# Shaping a nanobody against a cyanobacterial DUF2007 protein

The target is a DUF2007 domain-containing protein from Cyanophyceae, possibly a single domain of it. Its site combines a largely hydrophobic helical surface, a polar edge and an acidic C-terminal tail.

Target sequence: MTWTTIRTTKARWEAEFMGQLLESHSIPNRVLSIGLGIYCGQGSQAALQVRSQDQWTARLLLSPQEDD

Starting nanobody (VHH): EVQLVESGGGLVQPGGSLRLSCTTSTSISSFNTVGWYRQAPGKQRELVASIMSVGIPNYADSMKGRFTISRDNARNTVFLEMNNLTTEDTAVYYCNAVRIYSSGGFGNYWGQGTQVTVSS

Structure prediction before any mutation:
Amino acid sequence: MTWTTIRTTKARWEAEFMGQLLESHSIPNRVLSIGLGIYCGQGSQAALQVRSQDQWTARLLLSPQEDD
Amino acid sequence: EVQLVESGGGLVQPGGSLRLSCTTSTSISSFNTVGWYRQAPGKQRELVASIMSVGIPNYADSMKGRFTISRDNARNTVFLEMNNLTTEDTAVYYCNAVRIYSSGGFGNYWGQGTQVTVSS
Repeated sequence: MTWTTIRTTKARWEAEFMGQLLESHSIPNRVLSIGLGIYCGQGSQAALQVRSQDQWTARLLLSPQEDD
Repeated sequence: EVQLVESGGGLVQPGGSLRLSCTTSTSISSFNTVGWYRQAPGKQRELVASIMSVGIPNYADSMKGRFTISRDNARNTVFLEMNNLTTEDTAVYYCNAVRIYSSGGFGNYWGQGTQVTVSS
């Protein structure tokens, strides 16, 4: 089992929201804060990870839609 | 603006069936997911079923085998067929739609809910 980053976000709450959406489709996921140990200005960025076996379904689920 | 309108709720006897509809004001294919949640009195809102834009459904474990989610893109409508209903299924059922934008934002939309009551 290998964890793969499928999104990085500017704020942790964005990754957590996408994580909740993945959970609603039974896709295990985790949110890791990134940049926190490097620079204070980037400490709120986050990585959303899924198992490598789930990455294609997860990327499909989270595919960005056109803005209105 | 996005609006979700639920219909099809009502009173039904145990063992009965209902079909809920959720009609969206915009194209339903533009949402990453459309799904159904329910909230019984004194309980937290819980997932019932959700369907991806490509047609892949998912169901809460407790609903598996009794409920079916489907969509009709031409009518901008998502359906929830509920079979073998029991009093434990009595709740307000809410339609939910989620859209994730390339800009990094997202839309999380809820309908007003439709009451389902299972009683003899």

All structures and binding outcomes here are computational estimates, and none has been measured. Each step mutates the parent sequence, the best design so far. Mutations are always in the nanobody, whose binding loops are CDR1, CDR2 and CDR3. Numbering is sequential along each chain and follows no antibody scheme.

## The tail and the neighboring helices

Q: What happens with arginine in place of Ser53 and phenylalanine in place of Tyr101?

A: The pair is expected to enhance affinity, and both mutations enter the parent sequence. In CDR2, Ser53 has no lasting contact, whereas the longer arginine lies against target Gln65 and hydrogen-bonds to it. In CDR3, the ring at 101 shifts from target Asp67 to Asp68, and binder Ile100 gains contact with target Pro64. Either mutation could account for the gain.

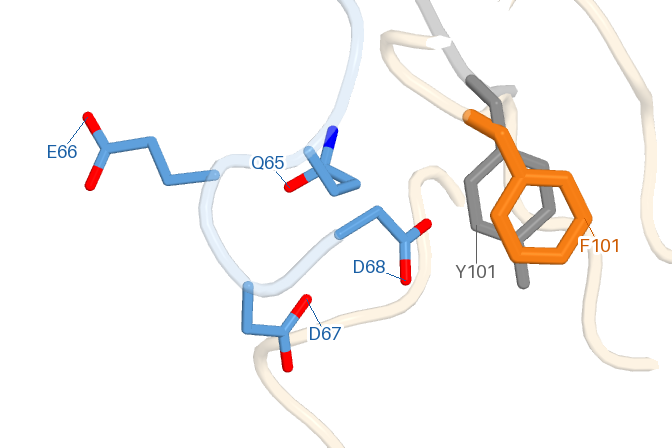
Phenylalanine (orange) in place of Tyr101 (gray), with target Gln65 through Asp68 in blue. These views use one predicted model apiece and draw its polar contacts as dashes; the description keeps to bonds found in a majority of the models.

Q: How does tyrosine fare in place of Ile100?

A: It is computed to be strongly unfavorable and is discarded. The CDR3 isoleucine rests on target Leu62 and Pro64, and its backbone hydrogen-bonds to that of target Gln65. The variant cannot be placed reliably, perhaps because an aromatic ring fits poorly where a compact, branched side chain sits.

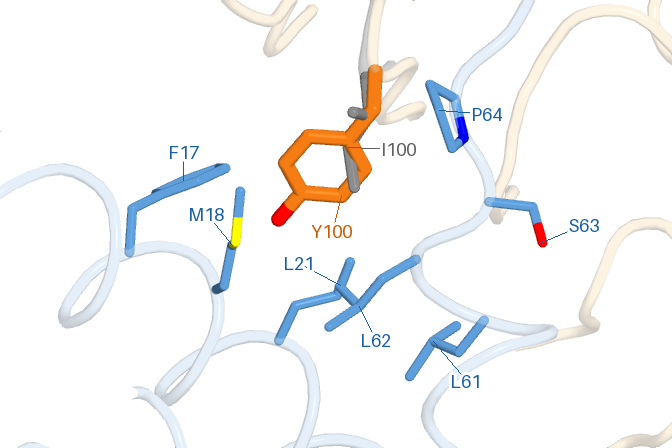
Tyrosine in place of Ile100, near target Met18, Leu21, Leu62 and Pro64.

Q: What about methionine in place of Asn32, leucine in place of Met52 and isoleucine in place of Phe106?

A: Affinity is expected to fall sharply, so the parent sequence stands. Asn32 in CDR1 hydrogen-bonds to the target backbone at Leu61 and Ser63, which methionine's side chain cannot reproduce. Met52 in CDR2 touches target His25, Leu60 and Leu61, while Phe106 in CDR3 covers target Trp13, Glu14, Phe17 and Met18. No dependable complex emerges, and the blame cannot be divided.

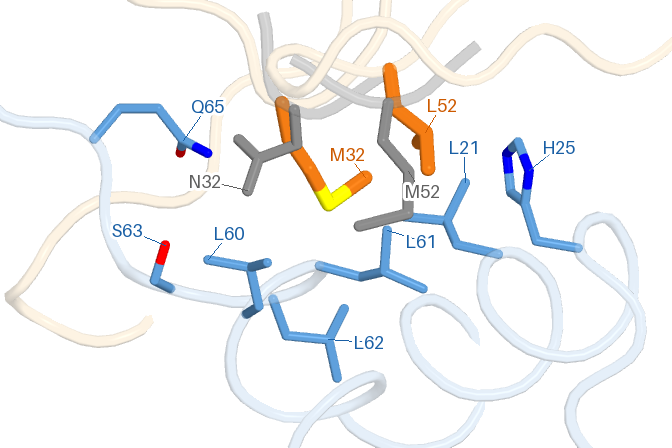
Methionine in place of Asn32 and leucine in place of Met52, near target His25, Leu60, Leu61 and Ser63.

Q: What follows from aspartate in place of Ser30 and tyrosine in place of Asn108?

A: This step is expected to reduce affinity and is dropped. Ser30 in CDR1 only grazes target Gln65, while Asp30 hydrogen-bonds to it through its own backbone. In CDR3, Tyr108 lies against target Phe17, as the asparagine does. These contacts do not explain the loss.

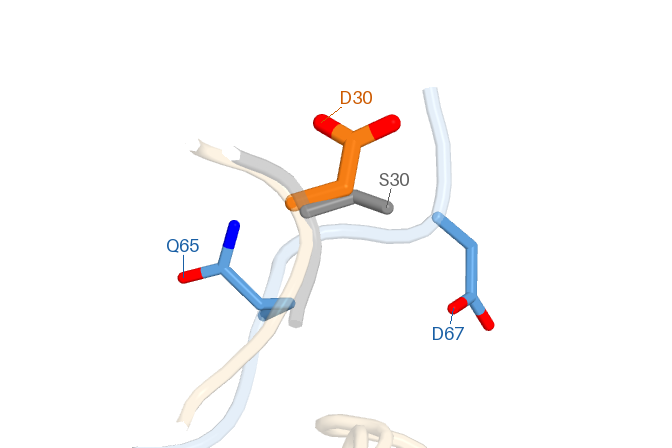
Aspartate in place of Ser30, near target Gln65 and Asp67.

## CDR2 and the polar edge

Q: How do aspartate in place of Met52 and histidine in place of Asn58 affect the design?

A: They are computed to be highly unfavorable, and neither is kept. Methionine's contacts with target His25, Leu60 and Leu61 shrink to a faint touch on Leu61, plausibly because a short, charged group suits leucines poorly. His58 retains asparagine's hydrogen bond to the target Ser24 backbone but loses the one to Ser26. Binder Arg53 also moves its hydrogen bond from target Gln65 to the Ser63 backbone. Both mutations may contribute.

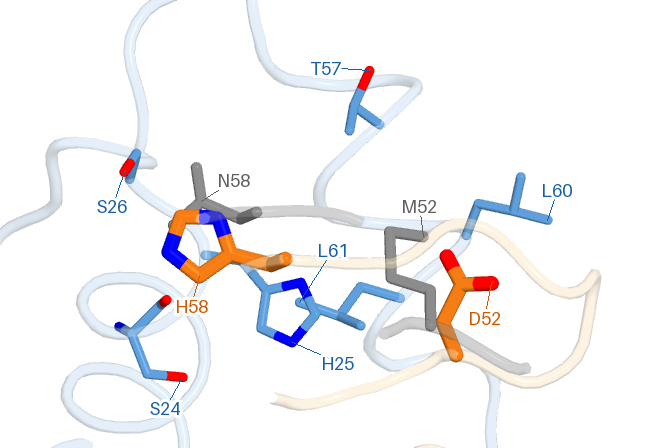
Histidine in place of Asn58 and aspartate in place of Met52, near target Ser24, His25, Ser26, Leu60 and Leu61.

Q: What comes of asparagine in place of Ser50, serine in place of Phe101 and aspartate in place of Asn108?

A: The combination is computed to be favorable and becomes the parent sequence. Asn50 keeps serine's hydrogen bond to target His25 and also reaches the side chain and backbone of Ser24. Ser101 exchanges ring contact with target Asp68 for a hydrogen bond to Asp67, and position 108 stays against target Phe17. Binder Thr33 and Ser27 gain hydrogen bonds to target His25 and Asp68, respectively. Better polar pairing is a likely reason, though no mutation is tested alone.

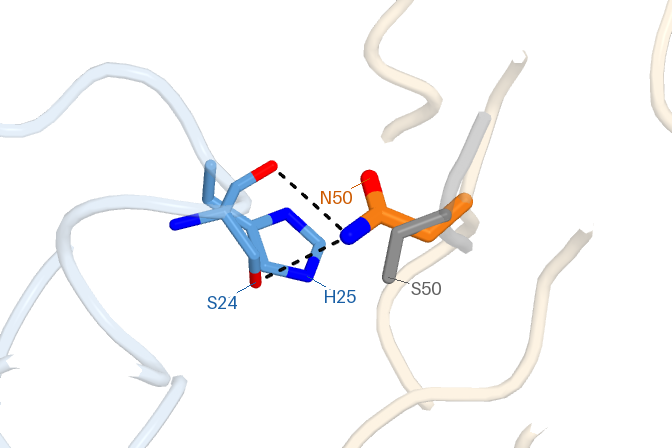
Asparagine in place of Ser50, beside target Ser24 and His25.

## Along the tail and around the rim

Q: Does arginine in place of Ser102 make a difference?

A: Predicted affinity is essentially unchanged, and serine stays. The arginine preserves this CDR3 position's backbone pairing with target Gln65, adding a hydrogen bond to the Pro64 backbone and a salt bridge with Glu66. The cost of immobilizing a long, well-hydrated side chain may cancel those gains.

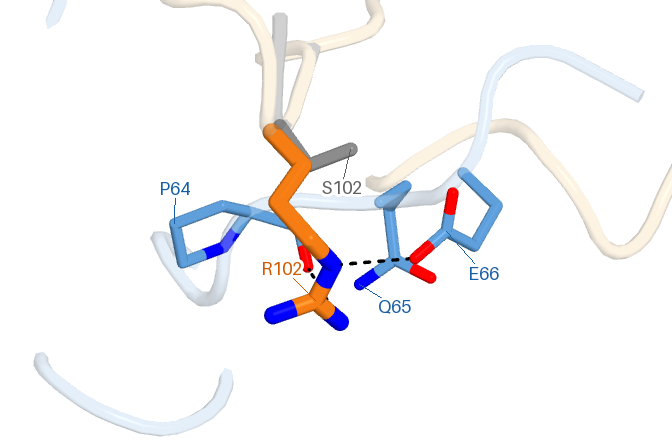
Arginine in place of Ser102, beside target Pro64, Gln65 and Glu66.

Q: What does threonine do in place of Pro57?

A: It is expected to reduce affinity, so proline remains. Neither residue holds a steady contact with the target, yet binder Ser27 loses its hydrogen bond to target Asp68, and binder Arg99 leaves target Gln65. Proline's rigid ring may help shape CDR2, making the effect indirect.

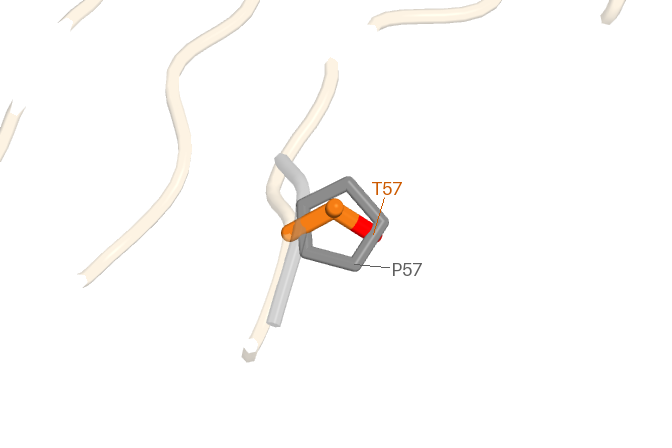
Threonine in place of Pro57, with no target residue near enough to draw.

Q: And proline in place of Ile100?

A: The mutation is computed to be very unfavorable and is rejected. In this parent sequence, isoleucine nestles against target Met18, Leu21 and Leu62 while pairing with the Gln65 backbone. The variant has no trustworthy bound arrangement. Proline lacks an amide hydrogen and constrains the chain, so it may disturb both backbone pairing and hydrophobic fit.

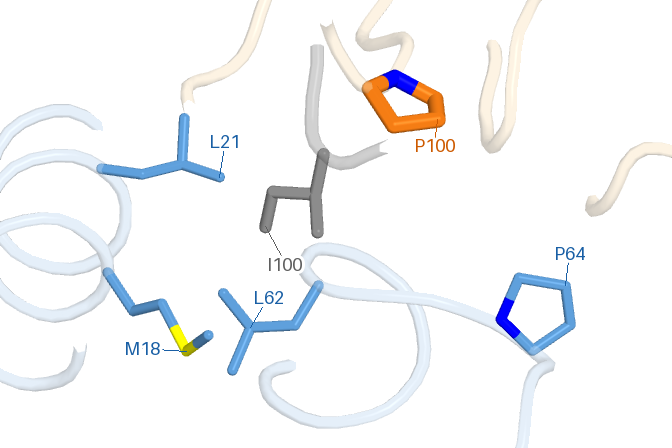
Proline in place of Ile100, near target Met18, Leu21, Leu62 and Pro64.

Q: How does arginine in place of Ser30 compare?

A: It is computed to be about neutral and is not adopted. Serine skims the target's tail, whereas arginine forms a salt bridge with Asp68 there. Binder Arg99 gains a hydrogen bond to the target Glu66 backbone, but binder Ser27 and Ser101 lose theirs to the tail, suggesting an even exchange.

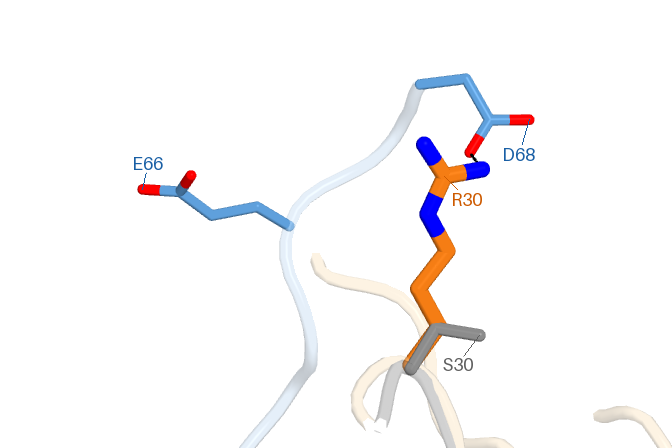
Arginine in place of Ser30, beside target Glu66 and Asp68.

Q: What results from serine in place of Thr26, glutamine in place of Ser102 and valine in place of Gly107?

A: Together they are expected to reduce affinity greatly, and all are dropped. In the parent sequence, Thr26 touches target Asp68, Ser102 pairs with the target Gln65 backbone, and Gly107 brushes target Phe17. The variant's placement is uncertain. Valine might forbid a CDR3 shape that glycine allows, but this step does not isolate it.

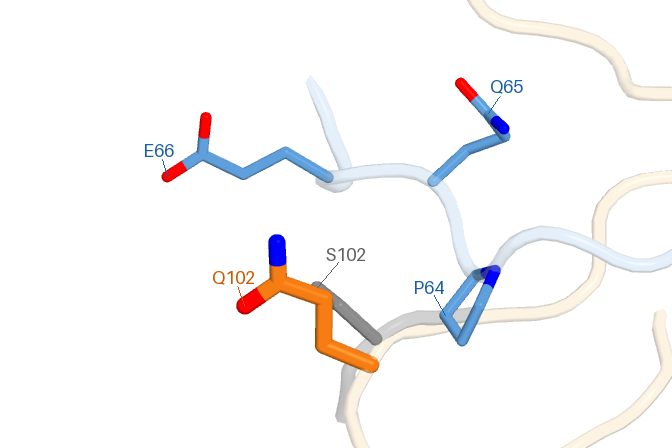
Glutamine in place of Ser102, near target Pro64, Gln65 and Glu66.

## The helical face and its borders

Q: What is the effect of leucine in place of Val98 and arginine in place of Ser103?

A: This CDR3 pair is computed to be unfavorable and is set aside. Valine touches target Phe17 and Leu21, but leucine keeps only Leu21. Serine's hydrogen bond to target Asp67 gives way to a glancing contact, despite arginine's complementary charge. Binder Ile100 and Asp108 also lose target Met18 and Phe17, respectively, suggesting that the loop sits less snugly.

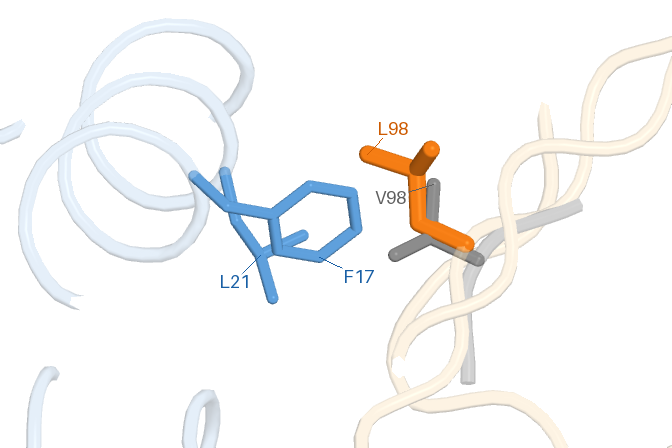
Leucine in place of Val98, beside target Phe17 and Leu21.

Q: What about histidine in place of Ser29, asparagine in place of Ser30 and aspartate in place of Ile100?

A: A large reduction in affinity is expected, leaving the parent sequence unchanged. The CDR1 serines only skim the tail, whereas Ile100 lies against target Met18, Leu21 and Leu62. Putting a charge on that hydrophobic patch is the likeliest problem, although the mutations come together and yield no reliable complex.

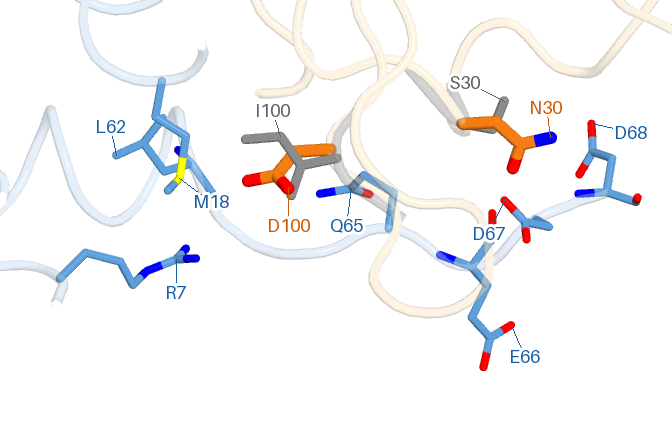
Aspartate in place of Ile100 and asparagine in place of Ser30, overlaid on the parent's pose near target Met18, Leu62 and Gln65 through Asp68.

Q: How does the design respond to valine in place of Asn50, aspartate in place of Ser102 and serine in place of Gly107?

A: The set is computed to be strongly unfavorable and is discarded. With no clear binding geometry, explanations are tentative. Valine cannot make asparagine's hydrogen bonds to target Ser24 and His25, aspartate brings negative charge toward the acidic tail, and serine replaces a flexible glycine near target Phe17.

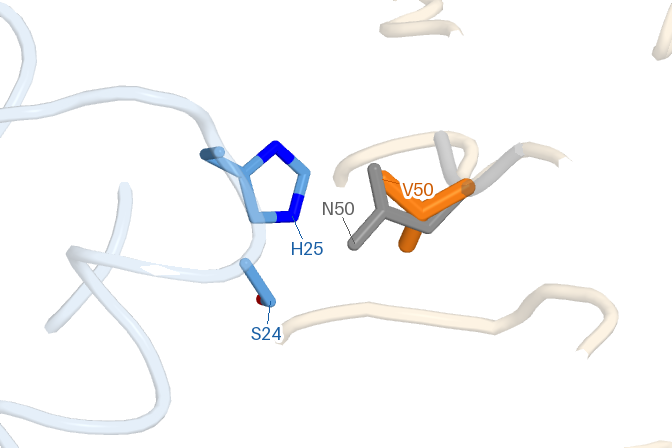
Valine in place of Asn50, overlaid on the parent's pose beside target Ser24 and His25.

Q: What happens with glutamine in place of Asn50?

A: It is expected to reduce affinity sharply, so asparagine stays. Glutamine still hydrogen-bonds to target His25 but merely rests against Ser24. Binder Asn58 loses its bond to target Ser26, and binder Thr33 loses contact with target Leu21. The same amide, extended by one methylene, seems too long for this network.

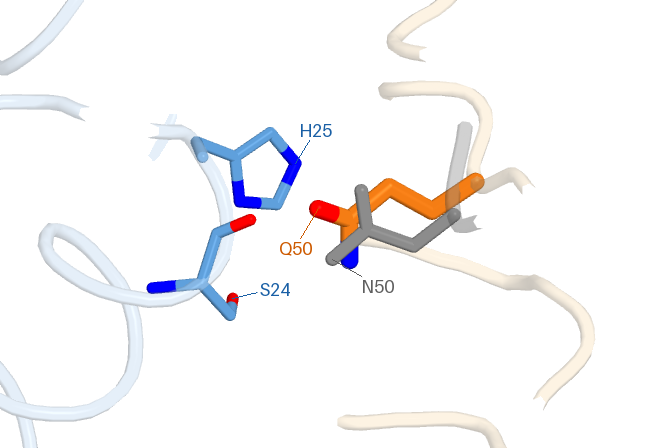
Glutamine in place of Asn50, beside target Ser24 and His25.

Q: How does serine fare in place of Thr33?

A: It is expected to enhance affinity and joins the parent sequence. This CDR1 serine keeps threonine's hydrogen bond and close contact with target His25 but gives up Leu21. Binder Ser27 also loses its bond to target Asp68. The contacts do not explain the gain, though removing a methyl group may ease crowding.

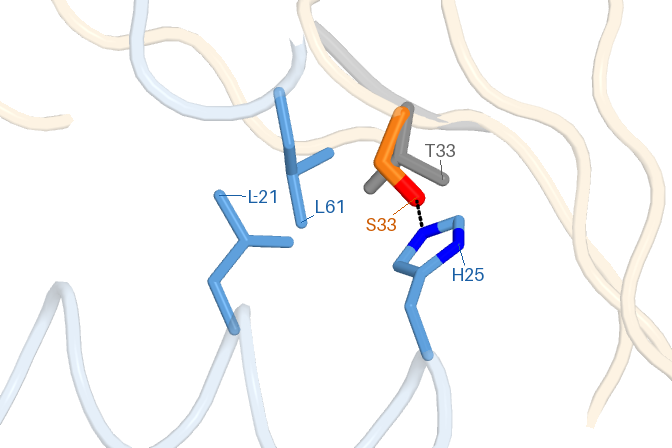
Serine in place of Thr33, near target Leu21, His25 and Leu61.

Q: What follows from histidine in place of Ser33, leucine in place of Val54 and serine in place of Ile100?

A: These mutations are computed to be highly unfavorable, and none is kept. No convincing bound structure emerges. Histidine may crowd target His25, and serine offers little to replace isoleucine against target Met18 and Leu62. Val54 in CDR2 only brushes target Leu60, but a role for its mutation cannot be excluded.

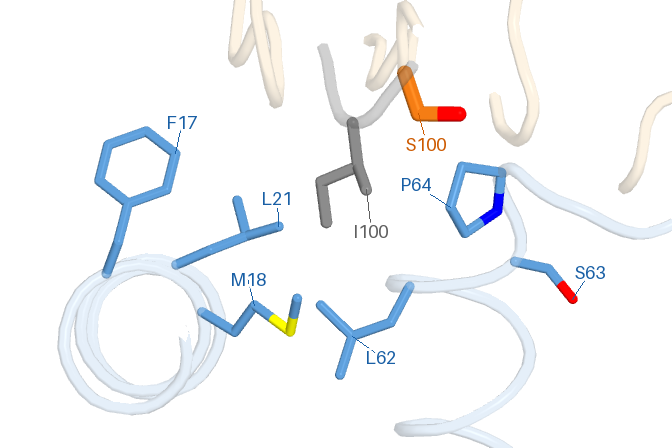
Serine in place of Ile100, near target Phe17, Met18, Leu21 and Leu62.

## The whole interface

The best design carries Ser33, Asn50, Arg53, Ser101 and Asp108, which together are expected to enhance affinity greatly over the start. Its interface is predicted with confidence.

Final nanobody: EVQLVESGGGLVQPGGSLRLSCTTSTSISSFNSVGWYRQAPGKQRELVANIMRVGIPNYADSMKGRFTISRDNARNTVFLEMNNLTTEDTAVYYCNAVRISSSGGFGDYWGQGTQVTVSS

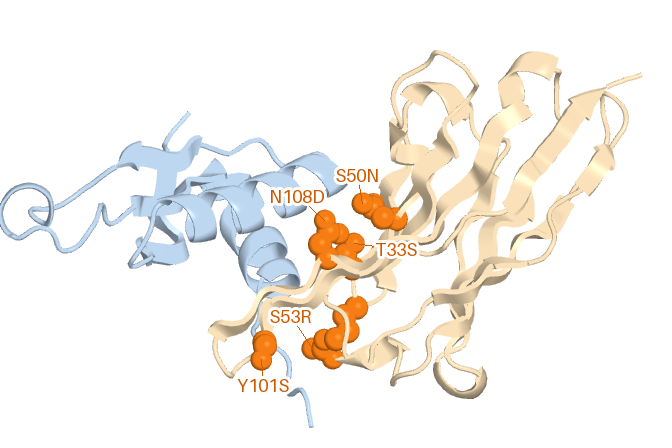
The final complex, with the target pale blue, the nanobody pale orange and side chains that differ from the start as orange spheres.

On the helices, the predictions favor closely fitted hydrophobic side chains. Binder Ile100 meets target Met18 and Leu62, binder Val98 meets target Phe17 and Leu21, binder Phe106 covers the patch around target Trp13, and binder Met52 lies on target Leu60 and Leu61. The evidence is firmest for Ile100, the only one of these mutated alone.

Around target Ser24, His25 and Ser26, they favor short hydrogen-bonding side chains: the binder's Ser33, Asn50 and Asn58. Toward the tail, they favor binder Asn32 bonding to the target backbone, binder Arg53 reaching target Gln65, backbone pairing through binder positions 100 and 102, and serines at 101 and 103 facing target Asp67.

The predictions argue against tyrosine or proline at binder position 100, glutamine at 50 and threonine at 57. Less directly, they discourage putting charge on the hydrophobic surface or replacing binder Gly107. Added salt bridges to the acidic tail from positions 30 or 102 bring no computed benefit.